User: What surface of the phage head-tail joining family protein is in play for this 93-residue minibinder?

Target: MQKTAIRNFRHQIKFLENITLEPMEEDRWIEKLTVYAEIIPLCDNKFLALENISFGHVITEGYFLFKIRFIKNITTKMRIIFKEREFEIKRVINVEEKGKFLNIIALEYVS

Starting binder: MEEVFREVVLNPDFQRILREFGMEDELRELERMLTGPPKDPHYRSLLAQVRQAESPDEVKEAVINFILAAFAKKYGGESEEMEEELRRVLLGQ

Here is the predicted structure of the unmutated complex.
């Protein structure tokens, strides 16, 4: 039996860090890291509560799973940039074995 | 922790594993990092992680995770064998 897990880290993503110093200032973001990631859209009925329901049309968009190799100090206060698309990090899941993977659940920011 | 990074890159077993698994171009870029700053943002991110590391094992983990991510990007999947070899050689696992 072949135990090869297919993980396709094809995509380049960037993490932004909030460096805002004063509580009433506009948020200031800098690019902190650039890494490869696997990006998986989370098509789940739990996430289908979108405005288009009134028209009988279902939009299966909003939440994404970003899978990366472990990096220290990734937090939910950061944002992800992928191809000019910006994502709010909702959860950072450290897989049980230290030094392997992070699973990041993020919601795409739409204007 | 940059001295630990140098020791990892110059480790003959590390170099052999990278060549064995088709990562020779990445090895050459790591070697270039020993003599000057990298321009590629992924390699700059690795260097930042090395500089933030608080122990030799953190440096080794950062290098291992960088190589495995680069392998997965390049070949469309991860190699459990390569990960096992790298961890054995660098971390004694």
């Amino acid at each position: 039996m072949q135990k090869t897990a297919i993980r396709n880290f094809r995509h380049q993503i960037k993490f932004l860090e909030n460096i805002t110093l004063e509580p009433m200032e506009e948020d200031r973001w800098i690019e902190k890291l650039t890494v490869y990631a696997e990006i998986i859209p989370l098509c789940d009925n739990k996430f289908l509560a979108l405005e288009n329901i009134s028209f009988g049309h279902v939009i299966t968009e909003g939440y994404f799973l970003f899978k990366i190799r472990f990096i220290k100090n990734i937090t939910t206060k950061m944002r992800i940039i992928f191809k000019e698309r910006e994502f709010e990090i909702k959860r950072v899941i450290n897989v049980e074995e230290k030094g392997k993977f992070l699973n990041i659940i993020a919601l795409e920011y739409v204007s | 922790m940059e001295e630990v990074f140098r020791e990892v890159v110059l480790n003959p077993d590390f170099q052999r594993i990278l060549r064995e698994f088709g990562m020779e171009d990445e090895l050459r870029e790591l070697e270039r990092m020993l003599t000057g700053p990298p321009k590629d943002p992924h390699y700059r991110s690795l260097l930042a992680q090395v500089r933030q590391a608080e122990s030799p094992d953190e440096v080794k983990e950062a290098v291992i995770n960088f190589i495995l991510a680069a392998f997965a990007k390049k070949y469309g999947g991860e190699s459990e064998e390569m990960e096992e070899e790298l961890r054995r050689v660098l971390l004694g696992q």

Advisor: The site spans target strands bearing Gln12, Lys32 to Thr34, Tyr36, Arg69 and Phe101, along with nearby loops rich in lysine and arginine. The starting binder has no reliably modelled placement there. All structures and binding effects here are computed, so experiments might show something different.

User: What does K73Y do in the binder's fifth helix?

Advisor: It is predicted to strengthen binding greatly, and this variant becomes the parent sequence. The binder now settles in place, with its Tyr73 lying against target Arg10, Gln12 and Tyr36 and hydrogen bonding to that glutamine. A broad ring with a polar tip probably suits this patch better than a flexible, positive lysine.

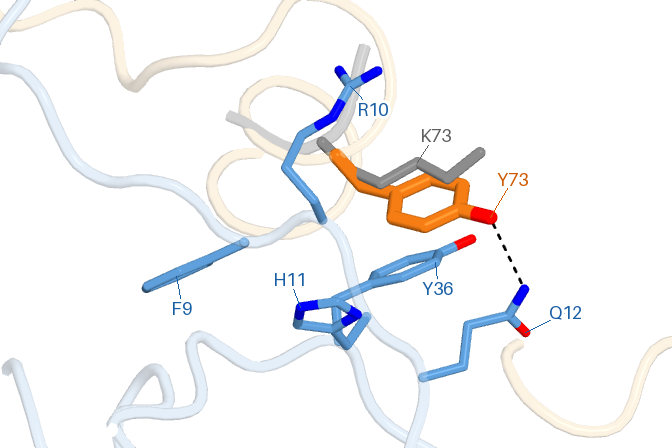
K73Y, with the old side chain gray, the new one orange, and target Phe9, Arg10, His11, Gln12 and Tyr36 blue. In every panel, a dashed line is a polar contact in that particular model; the text follows the consensus of the predictions, so the two can differ.

User: And Y73T at the same position?

Advisor: Y73T ranks far worse, so tyrosine stays. The binder no longer has a dependable placement. Threonine keeps a hydroxyl but is presumably too short to span target Arg10, Gln12 and Tyr36.

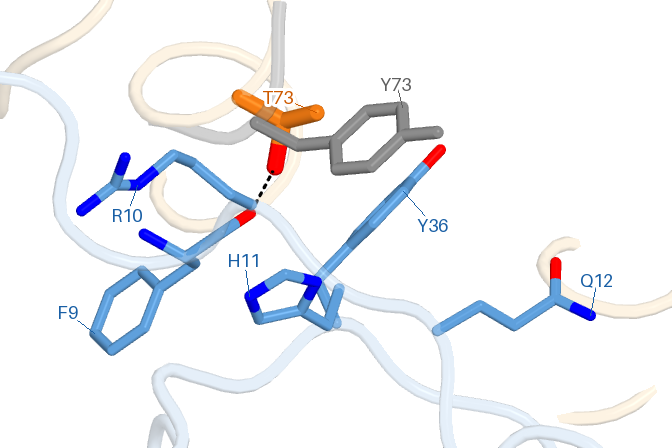
Y73T beside target Phe9, Arg10, His11, Gln12 and Tyr36.

User: What about S45I in helix 4 with E78L in a loop?

Advisor: The pair is a far poorer predicted binder and is dropped. In the parent sequence, Ser45 hydrogen bonds to the backbone of target Thr34, and Glu78 forms a salt bridge with target Arg69. Hydrophobic side chains can do neither, but the variant's placement is uncertain and the blame cannot be divided.

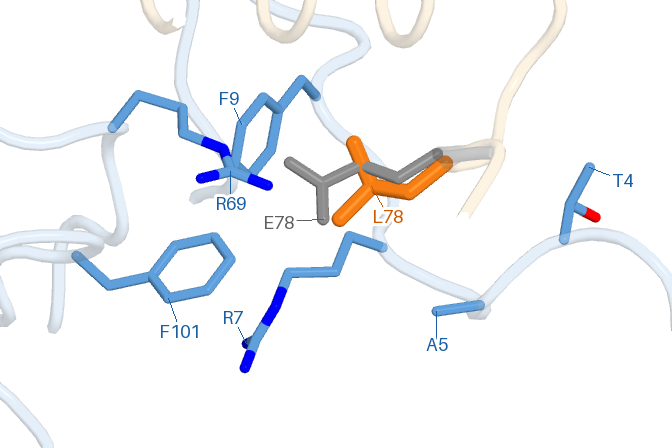
E78L, overlaid on the parent's pose, with target Thr4, Ala5, Arg7, Phe9, Arg69 and Phe101.

User: How do Q49Y in helix 4 and N65Q in helix 5 fare together?

Advisor: They are predicted to impair binding severely, and neither is kept. Binder Gln49 rests against target Ile71, and binder Asn65 hydrogen bonds to target Arg69. Larger side chains might disturb either contact, but the variant yields no trustworthy complex to inspect.

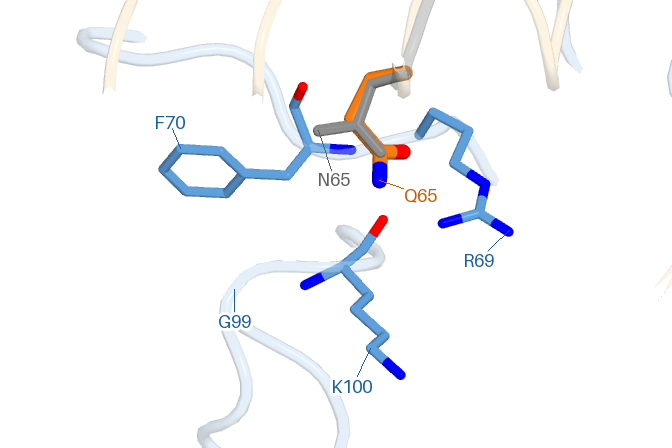
N65Q, overlaid on the parent's pose, with target Arg69, Phe70, Gly99 and Lys100.

User: What happens with H42P and Q52E, both in helix 4?

Advisor: This variant ranks better and becomes the parent sequence. Binder Pro42 stays against target Gln12, Thr34 and Tyr36, though without histidine's hydrogen bonds, while binder Glu52 only grazes target Lys72, much as glutamine does. Elsewhere, binder Phe66 gains contact with target Tyr36, and binder Glu54 loses its salt bridge to target Lys72. Proline may stiffen the start of the helix, but neither mutation can be credited alone.

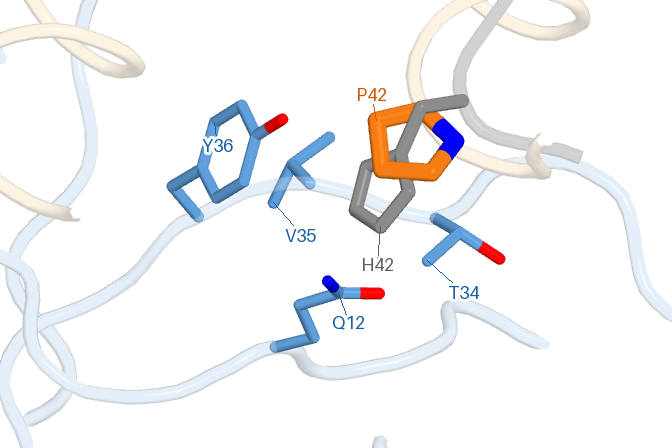
H42P beside target Gln12, Thr34, Val35 and Tyr36.

User: What does E80D do in helix 6?

Advisor: Predicted binding is about the same, and Glu80 stays. Neither acid makes a lasting contact with the target, which probably explains why length matters little.

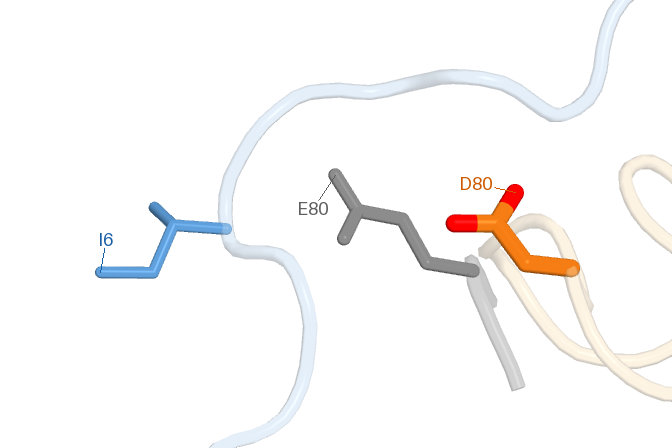
E80D with target Ile6.

User: And the loop mutation E54I?

Advisor: It ranks about level with the parent sequence and is not adopted. Binder Glu54 only brushes target Lys72, and isoleucine has no consistent partner. Binder Tyr73 gains a backbone hydrogen bond to target Arg10, without evident benefit.

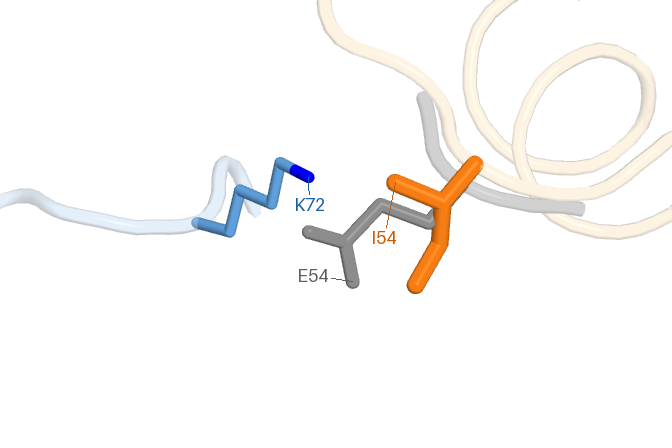
E54I with target Lys72.

User: How about E52N combined with E78R?

Advisor: The combination is predicted to weaken binding sharply and is set aside. Its position on the target is unresolved. In the parent sequence, Glu52 makes little contact, whereas Glu78 pairs with target Arg69 and lies against target Arg7 and Phe101. Reversing that charge plausibly causes repulsion, although this variant does not isolate it.

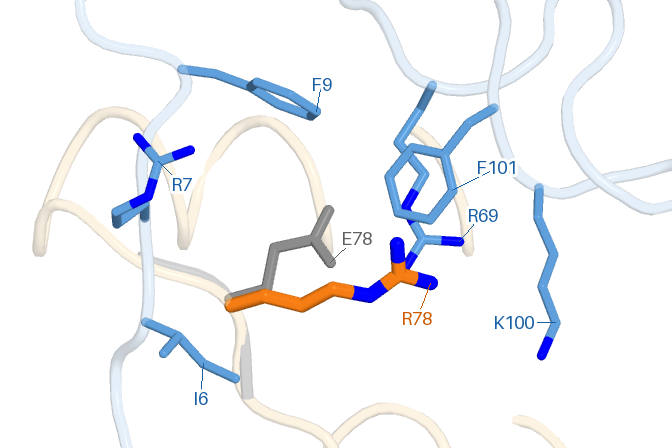
E78R, overlaid on the parent's pose, with target Ile6, Arg7, Phe9, Arg69, Lys100 and Phe101.

User: What does S45A do?

Advisor: It ranks far worse, so serine stays. Binder Ala45 still touches target Leu33 but lacks the hydroxyl that bonds to the backbone of target Thr34. This suggests that satisfying an exposed backbone group on that strand matters greatly, which also fits the variant containing S45I.

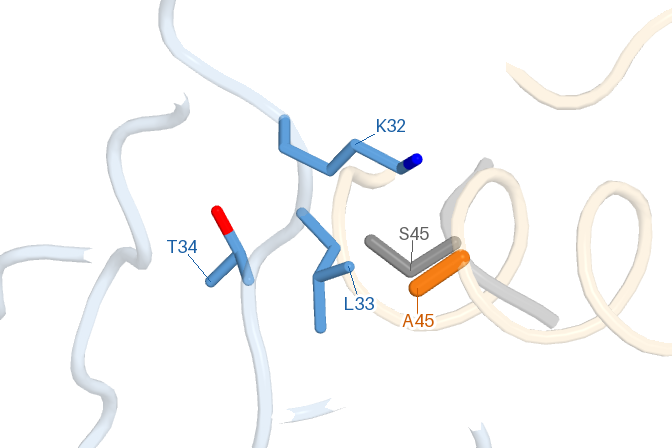
S45A beside target Lys32, Leu33 and Thr34.

User: What about N65Q by itself?

Advisor: It is a poorer predicted binder, and the parent sequence stands. Like asparagine, glutamine lies against target Arg69 and hydrogen bonds to it, and binder Arg87 is no longer close to that like charge. These contacts do not explain the decline.

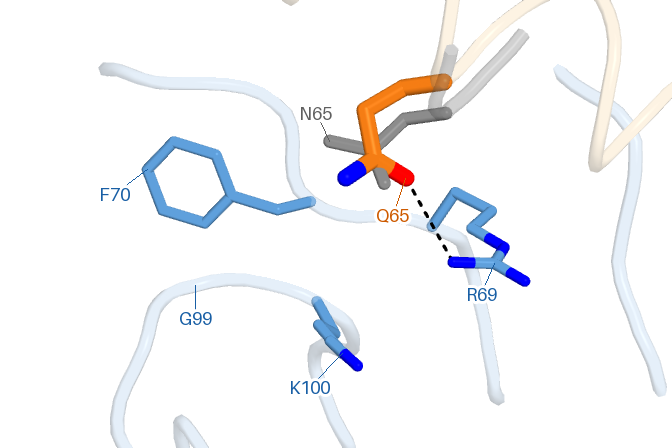
N65Q beside target Arg69, Phe70, Gly99 and Lys100.

User: And F66M, next door in helix 5?

Advisor: F66M is predicted to weaken binding and is not kept. Binder Phe66 presses against target Tyr36, which methionine hardly reaches. The rigid aromatic ring probably offers a better packing surface.

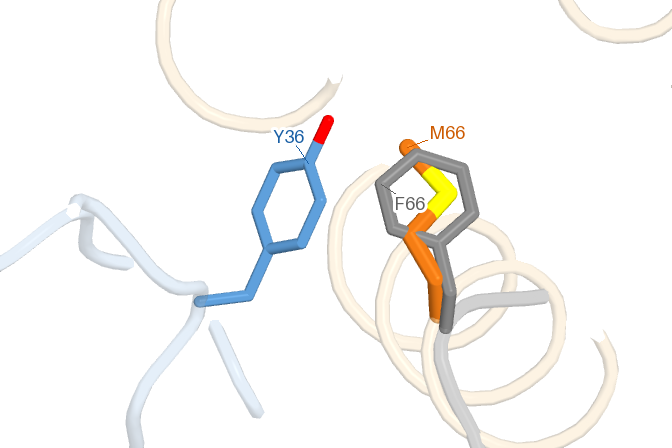
F66M beside target Tyr36.

User: How does E81S in helix 6 compare?

Advisor: The ranking is essentially unchanged, so Glu81 remains. It only skims target Met1 and Gln2, and serine makes no persistent contact, so there seems little to lose.

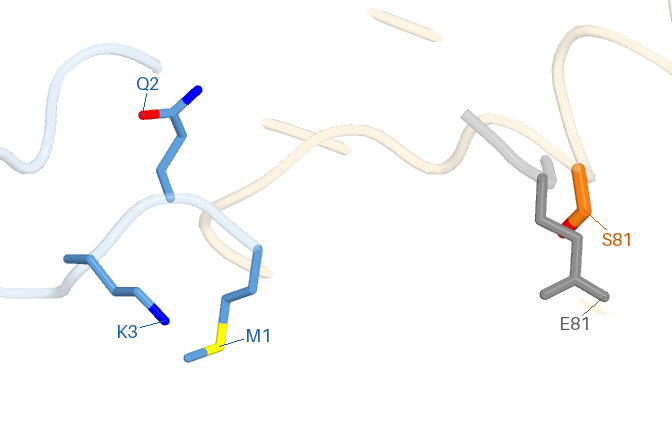
E81S with target Met1, Gln2 and Lys3.

User: What is the effect of Y73I?

Advisor: It is predicted to impair binding heavily and is discarded. In the parent sequence, Tyr73 covers target Phe9 through Gln12 as well as Tyr36, while with isoleucine the binder cannot be placed reliably. Taken with lysine and threonine, this suggests that the patch needs tyrosine's shape and reach, beyond simple hydrophobicity.

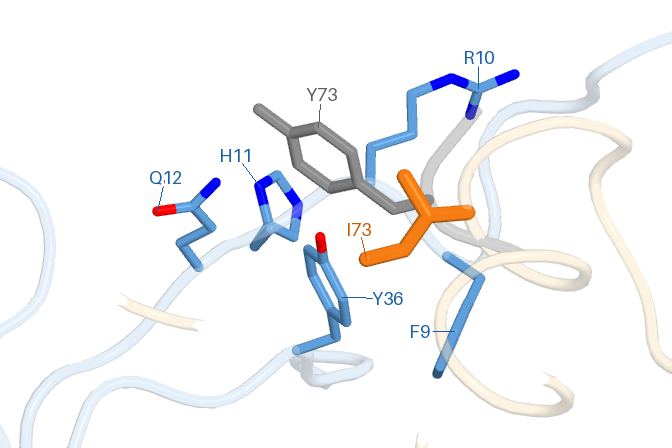
Y73I beside target Phe9, Arg10, His11, Gln12 and Tyr36.

User: What about N65S with A70L, both in helix 5?

Advisor: Together they rank far worse, and neither carries forward. Binder Ser65 loses the hydrogen bond to target Arg69 and only grazes it and target Phe70. Binder Leu70 touches target Tyr36 as alanine does, but may crowd it. Either change could be responsible, and a new salt bridge from binder Glu52 to target Lys32 does not compensate.

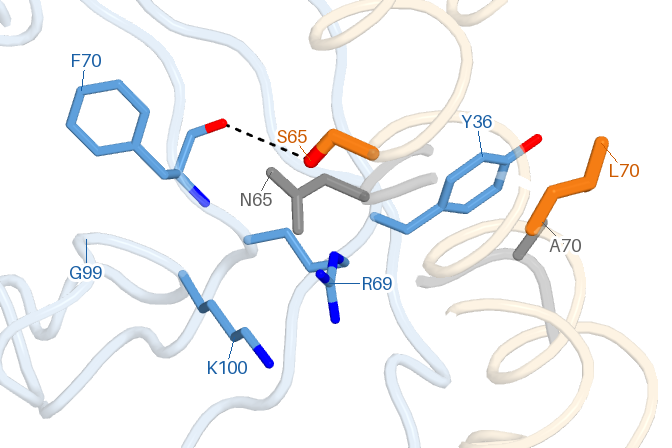
N65S and A70L with target Tyr36, Arg69, Phe70, Gly99 and Lys100.

User: What does A48I do in helix 4?

Advisor: It is predicted to improve binding and joins the parent sequence. Binder Ala48 has no stable contact, whereas isoleucine reaches target Lys32 and Leu33, probably burying more nonpolar surface. Salt bridges also form from binder Glu52 to target Lys32 and from binder Glu54 to target Lys72, and may contribute.

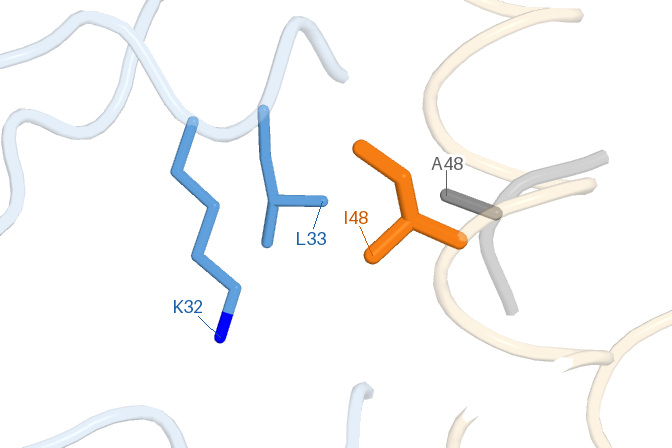
A48I beside target Lys32 and Leu33.

User: How does N65R fare?

Advisor: This variant is a far poorer predicted binder, so Asn65 stays. No convincing complex emerges. A long, positive side chain replaces a hydrogen bond partner of target Arg69, making repulsion or crowding plausible. Since neutral glutamine also ranks worse, charge is unlikely to be the only constraint.

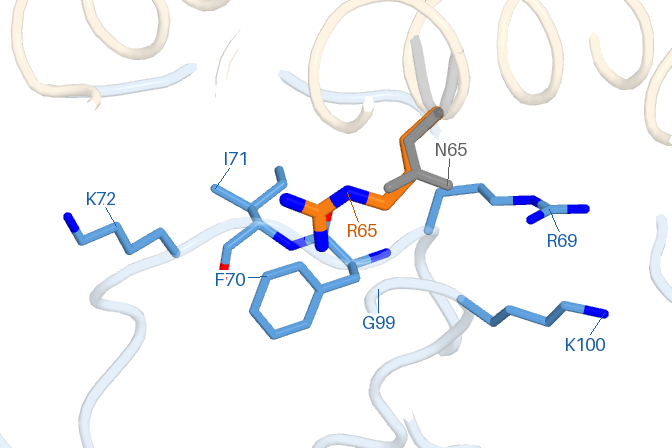
N65R, overlaid on the parent's pose, with target Arg69, Phe70, Ile71, Lys72, Gly99 and Lys100.

User: And E83Q in helix 6?

Advisor: It ranks worse and is left out. Binder Glu83 forms salt bridges with target Arg69 and Lys100, while glutamine retains only a faint contact with that arginine. The two side chains are similar in size, so the lost charge is the likely cause.

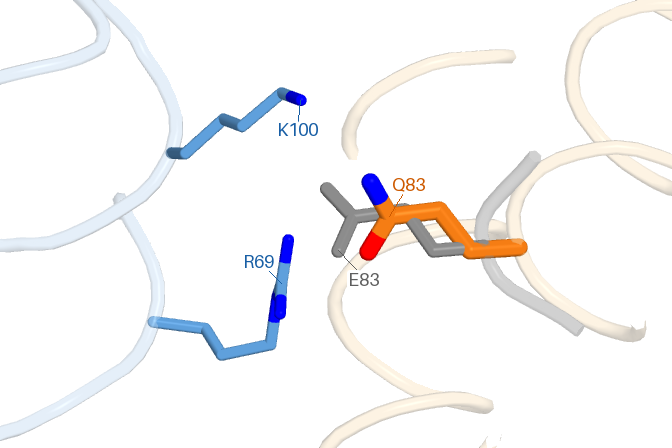
E83Q beside target Arg69 and Lys100.

User: What about the loop mutation G77Q?

Advisor: Predicted binding hardly moves, and glycine is retained. Binder Gly77 lightly touches target Thr4 and Arg7, and glutamine finds no regular partner, suggesting a peripheral position.

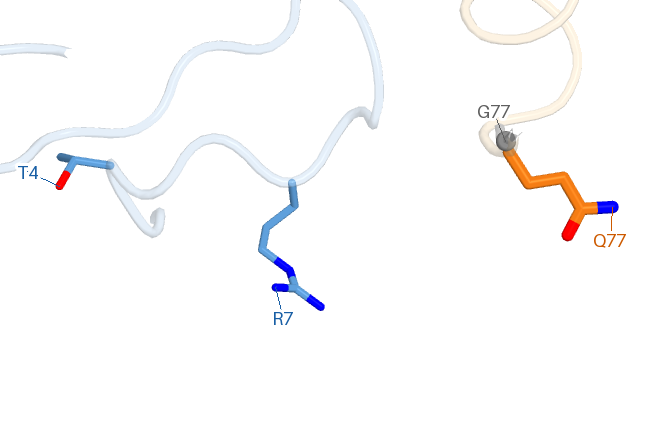
G77Q with target Thr4 and Arg7.

User: Which variant ranks highest overall?

Advisor: The one carrying H42P, A48I, Q52E and K73Y. It is a far better predicted binder than the start, with a confidently modelled interface.

Its sequence: MEEVFREVVLNPDFQRILREFGMEDELRELERMLTGPPKDPPYRSLLIQVREAESPDEVKEAVINFILAAFAYKYGGESEEMEEELRRVLLGQ

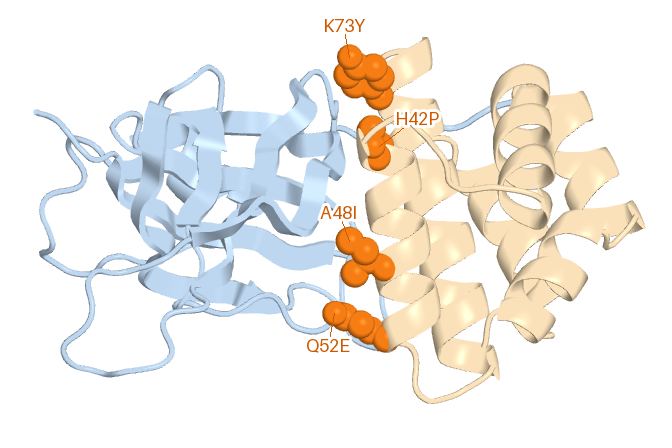
The whole final complex, with the target pale blue, the binder pale orange and side chains that differ from the start as orange spheres.

User: What does this target want from a binder?

Advisor: The predictions favor aromatic rings around target Tyr36, above all binder Tyr73, supported by Phe66. Along the target strand from Lys32 to Thr34, they favor a small hydrogen bonding serine at binder position 45 and a hydrophobic isoleucine at 48. Around target Arg69, they favor the short amide of binder Asn65 and negative charge at 83 and probably 78. Binder Pro42 and Glu52 are supported only as a pair, while the mutations at 54, 77, 80 and 81 make little difference.

In the binder, the predictions argue against replacing those aromatic rings, removing the Ser45 hydroxyl, lengthening Asn65, neutralizing Glu83, or adding positive charge beside target Arg69.